# A nanobody against a flavodoxin-like protein from Ligilactobacillus agilis

The starting design was a 120-residue nanobody (VHH) that sat with its CDR1 and CDR3 against a surface made mostly of loops. Its target was a flavodoxin-like domain-containing protein from Ligilactobacillus agilis. Binding was never measured, and every structure and outcome here is a computed prediction.

Target sequence: MIPMNDRLVIYFSQTKRTEKIANLIGQACKASPYPIQVTVPYSSKDLDWTLPNSRANQEMENPAARPDLKPLKLELTGEPKIFLGYPLWWSQAPRAINTFLDTYDLSGYKLYLFCTSGSSSIDKSVRELSKTYPQLNIQAAHRFANDTTLAQIETWLKSL

Starting design: QLQLQESGPGLVKPSETLSLTCTVSGGSISLKGANWGWIRQPPGKGLEWIGHIDHSGSTNYNPSLENRVTISVDTSKNQFSLKLSSVTAADTAVYYCAREDLGPDSKLHRGQGTLVTVSS

Predicted starting complex, target first:
């Protein structure tokens, strides 16, 4: 028997917080998450937001930045519902998400966005992604706290 | 070391305004890349985000509370504040002030908390 993929979980994570949430969603969906990985890894200095010239600062100040990604093999058969997750960087999606959306045409799929943040809402990132990618079929968007439980994720998934 | 200290009355009468101040030391309230916020935990319940303010004065509030909430900053005192109007017993909670780092390592730095009881 070949299991049908009805849900696909994709995420970007640099400090493991979004990865943790993606893994819980994958557990609830019985789907192994796909990490979005940049070809040039971020060093700790690259991620140091207190340095104005750090890579993360420069990427987020430039709406056109597109860090290169390692190839990702997605299982798109069966028209799965797609969960795409990212940490909020200055209330927006990291530019690696933009590179991913440029590279993989998801316009034919139902897309469910999720983010991690200390308290900032996902809403600004959804607005900016919708503006840049108006063909995306974004069905829902949800912010998860770091201490989110599997039960809370299961409740959210049932509401979709 | 960053320290956040809540202060204000621990008892507020129904229909009045709950007013709290957070004093920040070991860091500047004017720091770009941080949100300064308030979170509360009612007895026996989970944490509830109230809202936050950034260095430019831009605010974002929990929609369930937004009609009653004001968060403001006083850069000269390195403080930010919460006002919650028209309180009821449901607003009894431990209130925490917090700093959220907006960059890639999105830590939440939280104060010790202060209990505010709404009672006649």
């Amino acid at each position: 028997m070949i299991p049908m993929n009805d849900r696909l979980v994709i995420y970007f994570s640099q400090t493991k917080r979004t990865e943790k949430i993606a893994n819980l969603i994958g557990q609830a969906c019985k789907a192994s998450p796909y990490p979005i990985q940049v070809t040039v890894p971020y060093s700790s200095k690259d991620l140091d937001w207190t340095l104005p010239n750090s890579r993360a600062n420069q990427e987020m100040e430039n709406p056109a930045a597109r860090p290169d990604l390692k190839p990702l093999k997605l299982e798109l058969t069966g028209e799965p519902k797609i969960f795409l997750g990212y940490p909020l960087w200055w209330s927006q999606a990291p530019r690696a998400i933009n590179t991913f959306l440029d590279t993989y045409d998801l316009s034919g799929y139902k897309l469910y966005l999720f983010c991690t943040s200390g308290s900032s809402s996902i809403d600004k990132s959804v607005r900016e992604l919708s503006k840049t990618y108006p063909q995306l079929n974004i069905q829902a968007a949800h912010r998860f706290a770091n201490d989110t439980t599997l039960a809370q994720i299961e409740t959210w998934l049932k509401s979709l | 070391q960053l320290q956040l200290q809540e202060s204000g009355p621990g008892l507020v009468k129904p229909s009045e305004t709950l007013s709290l101040t957070c004093t920040v030391s070991g860091g500047s309230i004017s720091l770009k890349g941080a949100n300064w916020g308030w979170i509360r935990q009612p007895p026996g319940k989970g944490l509830e985000w109230i809202g936050h303010i950034d260095h430019s004065g831009s605010t974002n509030y929990n929609p369930s509370l937004e009609n009653r909430v004001t968060i403001s900053v006083d850069t000269s005192k390195n403080q930010f504040s919460l006002k919650l109007s028209s309180v009821t017993a449901a607003d009894t909670a431990v209130y925490y002030c917090a700093r959220e780092d907006l960059g890639p390592d999105s830590k939440l730095h939280r104060g010790q908390g202060t209990l505010v009881t709404v009672s006649s």

Residues are numbered sequentially along each chain, without an antibody numbering scheme.

In CDR3, Glu100 hydrogen-bonded to the target's Gly118, Ser119 and Ser120, here called the serine loop. The binder's Asn35 and Leu108 also met this loop. The target's Trp49 lay against binder residues Leu31, Asp101 and Pro104, and that proline also touched the target's Leu47, Ala56, Trp89 and Trp90. The binder's Leu102 paired with the backbone of target Trp90, while its Asp105 and Ser106 engaged target Arg17.

## CDR1 and the target's tryptophans

The first variant had valine in place of the binder's Ala34, which made no consistent contact with the target. It was predicted to bind better and became the best design so far. Val34 rested against the target's Trp49, probably because its branched side chain could reach an indole ring that a methyl group could not.

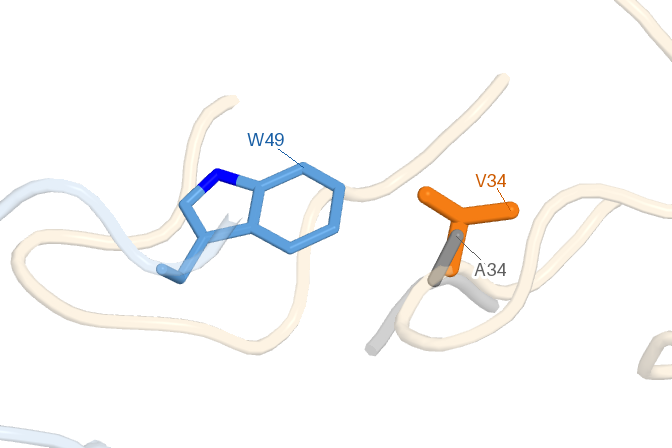
Valine in place of Ala34 beside target Trp49, with the old side chain in gray, the new one in orange and the target in blue. Throughout, dashed lines are the polar contacts of just the one model drawn; some don't hold up in repeat predictions, and the text doesn't count them.

Leucine in place of Val34 enlarged the binder side chain lying against the target's Trp49. The predicted effect was neutral, and valine stayed. Leucine touched the same ring, which suggests that once the ring was within reach, an extra carbon added little.

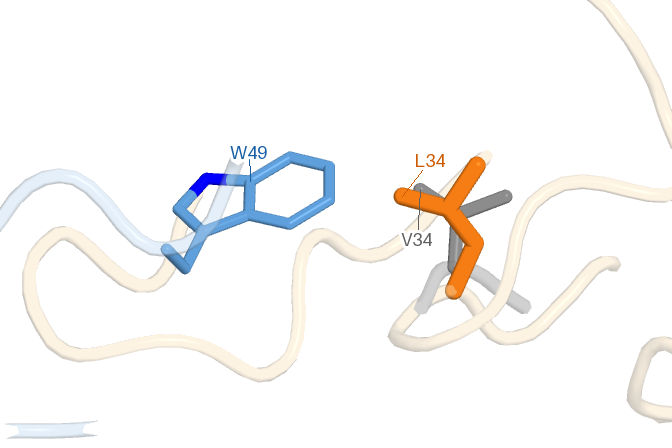
Leucine in place of Val34, with target Trp49.

Next came alanine in place of the binder's Gly33, which only grazed the target's Trp49 and Trp90. The predicted effect was positive, and the edit was carried forward with Val34. Ala33 made nonpolar contact with both tryptophans. Its methyl group may have filled a small gap, and replacing glycine may also have steadied CDR1.

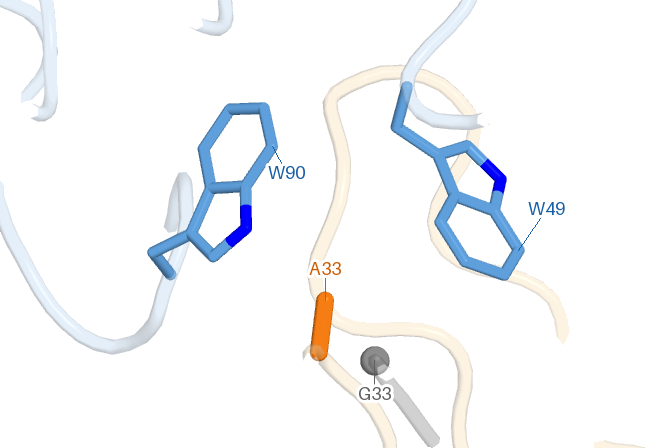
Alanine in place of Gly33, with target Trp49 and Trp90.

## Around target Trp90 and the serine loop

One variant combined tyrosine in place of Leu102 with serine in place of Asp105, both in CDR3. The leucine had lain against target Trp90 and shared a backbone hydrogen bond with it, and the aspartate had formed a salt bridge with target Arg17. The pair was predicted to bind far worse than the best design so far and was dropped. The binder could not be placed reliably on the target, so there were no new contacts to interpret. The bulkier ring, the lost charge or both could have been responsible.

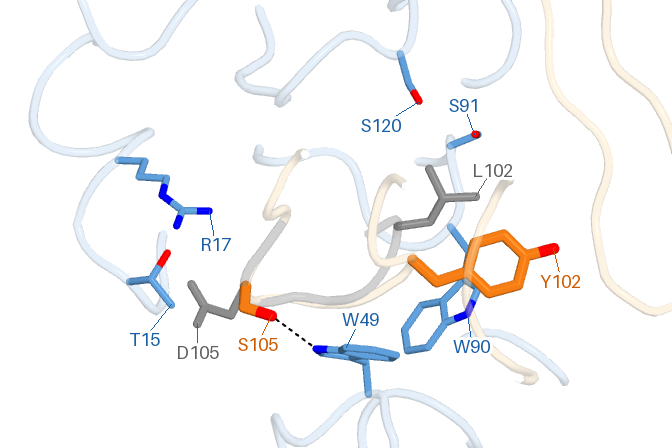
Tyrosine in place of Leu102 and serine in place of Asp105, with target residues including Arg17, Trp49 and Trp90.

Glutamine in place of the binder's Asn35 lengthened a side chain that hydrogen-bonded to target Ser120. Predicted binding was worse, so asparagine remained. Gln35 still bonded to that serine, and the contacts did not explain the decline. A longer, more flexible side chain may simply be harder to hold in position.

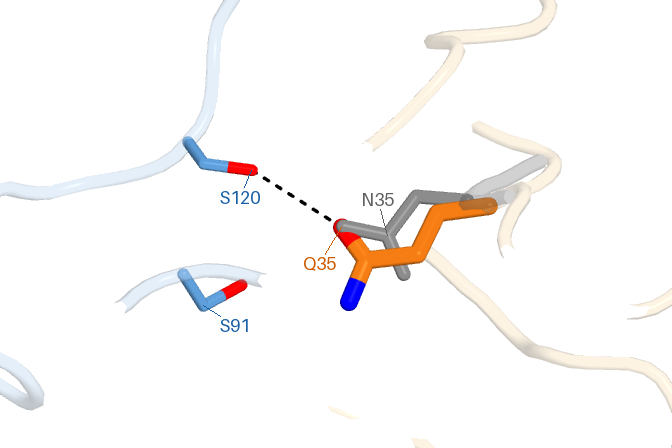
Glutamine in place of Asn35, with target Ser91 and Ser120.

Another CDR1 variant carried arginine in place of Leu31, which leaned on target Trp49, and aspartate in place of Asn35, the partner of target Ser120. The predicted effect was negative, and neither edit was kept. Arg31 still lay against the tryptophan, but Asp35 hardly reached the serine. The lost hydrogen bond is a plausible cause, although the arginine's share could not be separated out.

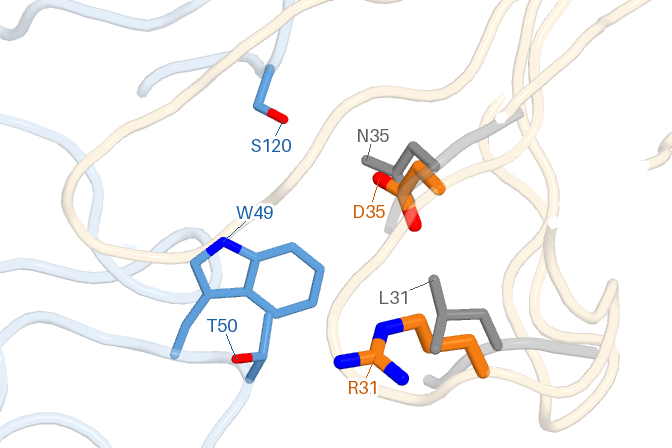
Arginine in place of Leu31 and aspartate in place of Asn35, with target Trp49, Thr50 and Ser120.

Asparagine in place of Glu100 altered the binder residue that nestled against the target's serine loop, bonding to its backbone and its serine hydroxyls. This variant was predicted to bind far worse and was set aside. Asn100 kept hydrogen bonds to target Ser119 and Ser120 but lost the one to the Gly118 backbone, and the binder's Asn35 no longer bonded to target Ser120. Backbone NH groups and hydroxyls are good partners for a carboxylate, so a shorter, neutral amide was probably a poor substitute.

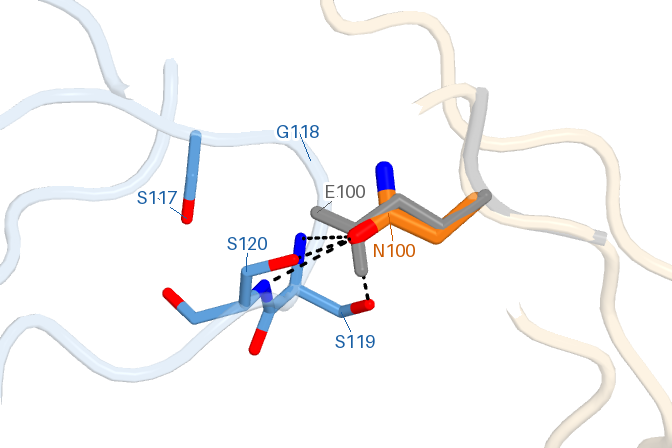
Asparagine in place of Glu100, with target Ser117, Gly118, Ser119 and Ser120.

The binder's Gly103 made only glancing contact with the target's Trp49, Leu88, Trp89 and Trp90. With leucine in place of Gly103, the predicted effect was strongly negative, and glycine was retained. No dependable bound arrangement emerged. There may have been no room for a side chain among these large residues, or CDR3 may have needed a backbone shape that glycine adopts more easily.

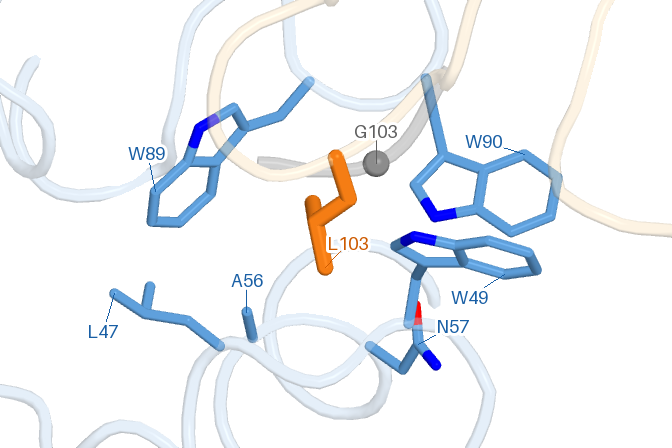
Leucine in place of Gly103, with target residues including Leu47, Trp49, Trp89 and Trp90.

## CDR3 between target Arg17 and the serine loop

Proline in place of Asp105 was tried together with asparagine in place of Ser106. Both binder residues had engaged target Arg17, the aspartate through a salt bridge and the serine through a backbone hydrogen bond. The variant was predicted to bind better and became the best design so far, adding both edits to Ala33 and Val34.

The backbone of Pro105 now bonded to target Arg17, and Asn106 bonded to the backbone of target Leu88. The binder's own Trp49, a framework residue, and its His52 settled against target Ser119, with the histidine also forming a hydrogen bond. Meanwhile, Ala33 lost its packing against target Trp90, as did Glu100 against target Ser120. Proline may have stiffened the loop while asparagine supplied a new anchor, but neither edit can be credited alone.

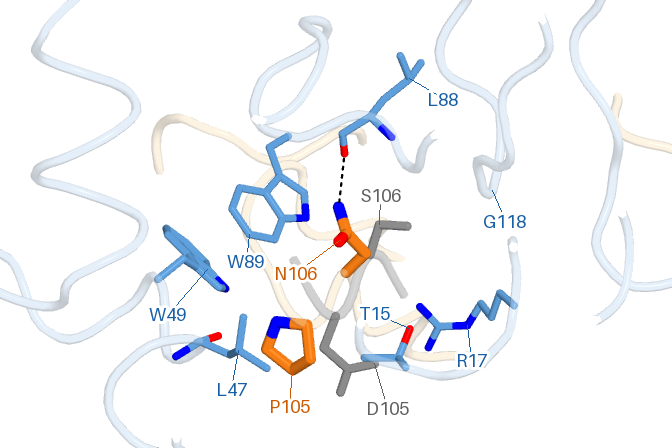
Proline in place of Asp105 and asparagine in place of Ser106, with target residues including Arg17, Leu88 and Trp89.

The next variant paired tyrosine in place of Glu100 with asparagine in place of Asp101. The binder's glutamate had held the serine loop, and its aspartate by now both touched and hydrogen-bonded to target Trp49. Predicted binding fell sharply, and the edits were discarded. The complex was too uncertain for contacts to be assigned. Removing neighbouring negative charges while pushing a ring toward the serine loop probably disrupted the fit.

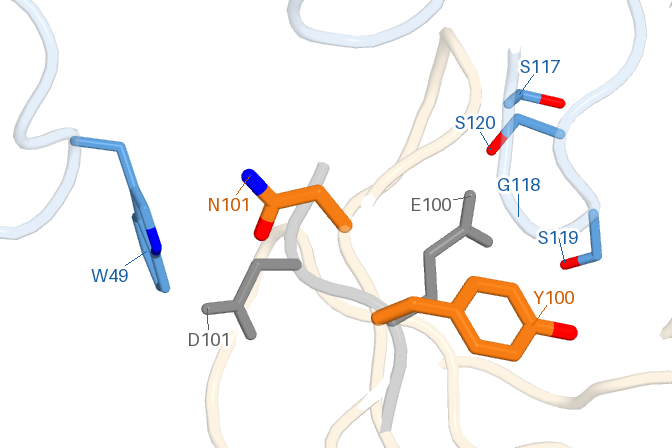
Tyrosine in place of Glu100 and asparagine in place of Asp101, overlaid on the earlier design's pose, with target Trp49 and Ser117 to Ser120.

Leucine in place of Pro105 changed the binder residue whose backbone bonded to target Arg17. The predicted effect was negative, so proline stayed. That bond survived, but binder Leu31 came away from target Trp49, Asp101 lost its hydrogen bond to the same residue, and His52 no longer rested against target Ser119. These scattered losses fit the idea that proline shaped CDR3 and thereby helped seat the whole binder.

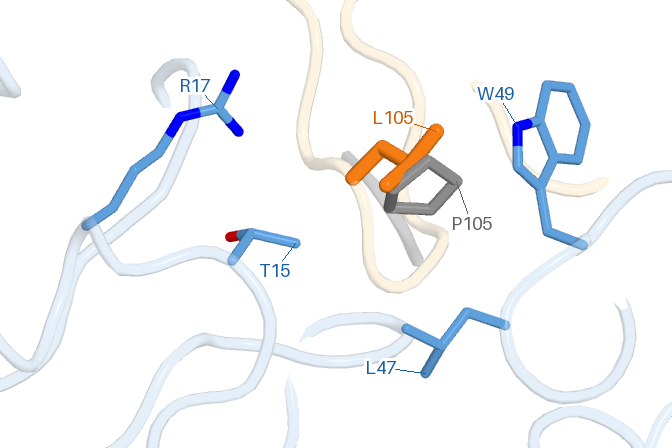
Leucine in place of Pro105, with target Thr15, Arg17, Leu47 and Trp49.

Threonine in place of the binder's Glu100 put a short hydroxyl side chain where a carboxylate had bonded along the serine loop. It was predicted to bind far worse and was not kept. Thr100 touched target Gly118 and Ser119 and bonded to the latter, but the bonds to the loop's backbone and to Ser120 were gone. Other contacts shifted, with binder Asn35 gaining a hydrogen bond to target Ser119 and His52 losing one. Threonine probably lacked the reach and charge to hold the loop.

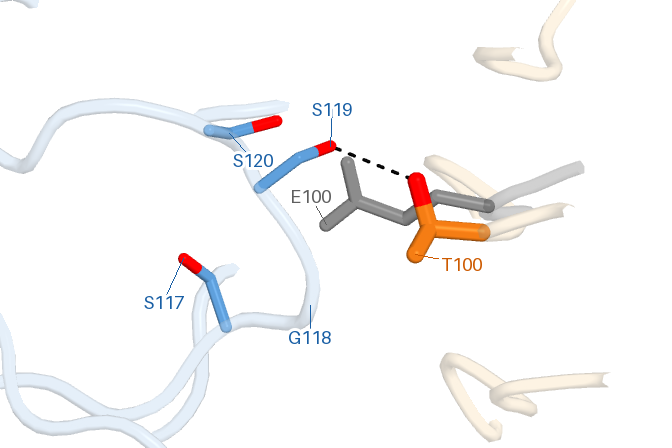
Threonine in place of Glu100, with target Ser117 to Ser120.

With phenylalanine in place of Asp101, an aromatic ring replaced the binder residue that lay against target Trp49 and hydrogen-bonded to it. The predicted effect was strongly negative, and aspartate remained. Phe101 touched the tryptophan without the hydrogen bond, while binder Ala33 met target Trp90 and Pro105 met target Thr15. The added packing apparently could not make up for losing a small, charged hydrogen-bond partner.

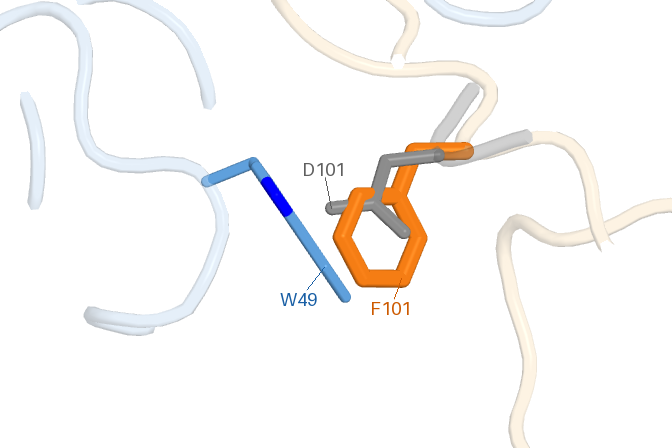
Phenylalanine in place of Asp101, with target Trp49.

## The CDR3 flank beside target Leu88 and Arg17

Lysine in place of Asn106 replaced the binder amide that bonded to the backbone of target Leu88. This variant was predicted to bind far worse and was dropped. Lys106 kept that bond, lay against the leucine and added a backbone hydrogen bond to target Arg17. However, binder Glu100 lost its hydrogen bonds to target Ser120 and its packing against Ser119. The long, positive side chain may have drawn the glutamate away from the serine loop.

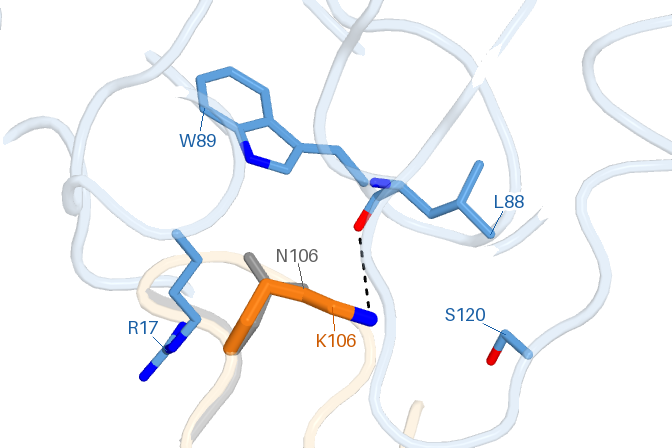
Lysine in place of Asn106, with target Arg17, Leu88, Trp89 and Ser120.

Aspartate in place of Glu100 and arginine in place of Asn106 together changed the binder's links to the serine loop and to target Leu88. The predicted effect was strongly negative, leaving the best design so far unchanged. Arg106 reached the target's Arg17, Leu88, Ser117 and Ser120, but Asp100 hydrogen-bonded only to target Ser119, and the binder's Trp49 withdrew from that serine. The acid may have been too short, or arginine may have interfered as lysine seemed to. The variant could not distinguish these causes.

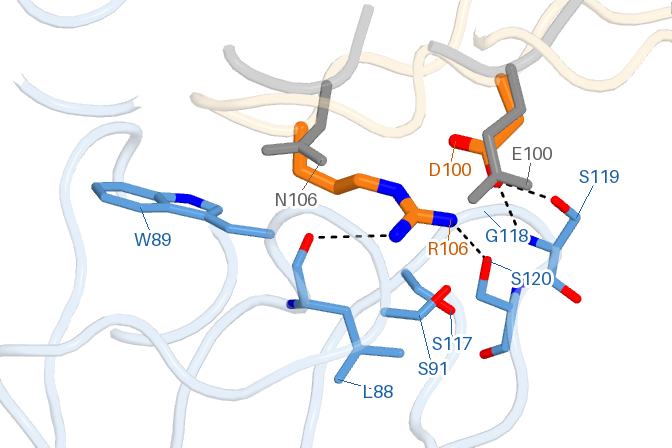
Aspartate in place of Glu100 and arginine in place of Asn106, with target residues including Leu88 and Ser117 to Ser120.

Aspartate in place of Lys107 reversed the charge of a binder residue that had no lasting contact with the target. Predicted binding was about the same, and lysine stayed. Asp107 formed a salt bridge with target Arg17, and the backbone of Asn106 bonded to that arginine too. Binder Glu100 and Leu108 also regained packing against the serine loop. The contacts did not explain the lack of gain, though a salt bridge may do little more than repay the cost of stripping water from its charges.

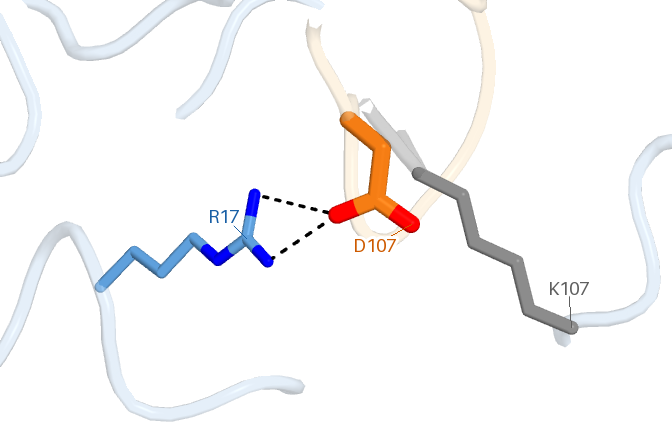
Aspartate in place of Lys107, with target Arg17.

## The whole interface

The best design overall had alanine in place of Gly33, valine in place of Ala34, proline in place of Asp105 and asparagine in place of Ser106. It was predicted to bind far better than the starting design. Its interface was modelled with confidence and also included a hydrogen bond from the backbone of the binder's framework Leu47 to target Asp147.

Final design: QLQLQESGPGLVKPSETLSLTCTVSGGSISLKAVNWGWIRQPPGKGLEWIGHIDHSGSTNYNPSLENRVTISVDTSKNQFSLKLSSVTAADTAVYYCAREDLGPPNKLHRGQGTLVTVSS

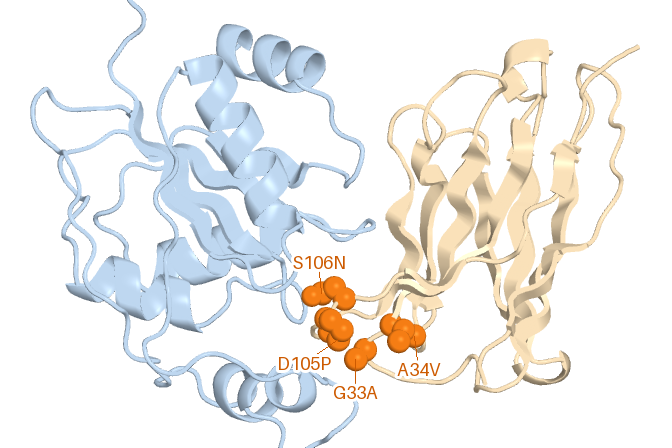
The final complex, with the target in pale blue, the binder in pale orange and the side chains that differ from the start as orange spheres.

At the target's serine loop, the predictions favor glutamate at binder position 100, apparently for both its length and its charge. Asn35 supports it and was preferred to glutamine, while the binder's Trp49 and His52 also meet this loop. Around the target's tryptophans, they favor modest nonpolar side chains in CDR1: alanine at 33 and valine or leucine at 34, alongside Leu31. In CDR3 they favor keeping the hydrogen-bonding Asp101 and the minimal Gly103. Leu102 and Pro104 supply packing and backbone bonds, though neither was varied alone. Toward target Arg17 and Leu88, the favored binder pair is a rigid proline at 105 and a short, neutral asparagine at 106, with no need for a salt bridge to the arginine.

The predictions argue against shortening or neutralizing the binder's Glu100, placing bulky hydrophobic residues at 101 or 103, and putting a long, positive side chain at 106. They favor preserving the hydrogen bonds to the target's serine loop and Trp49 over adding contacts elsewhere at their expense.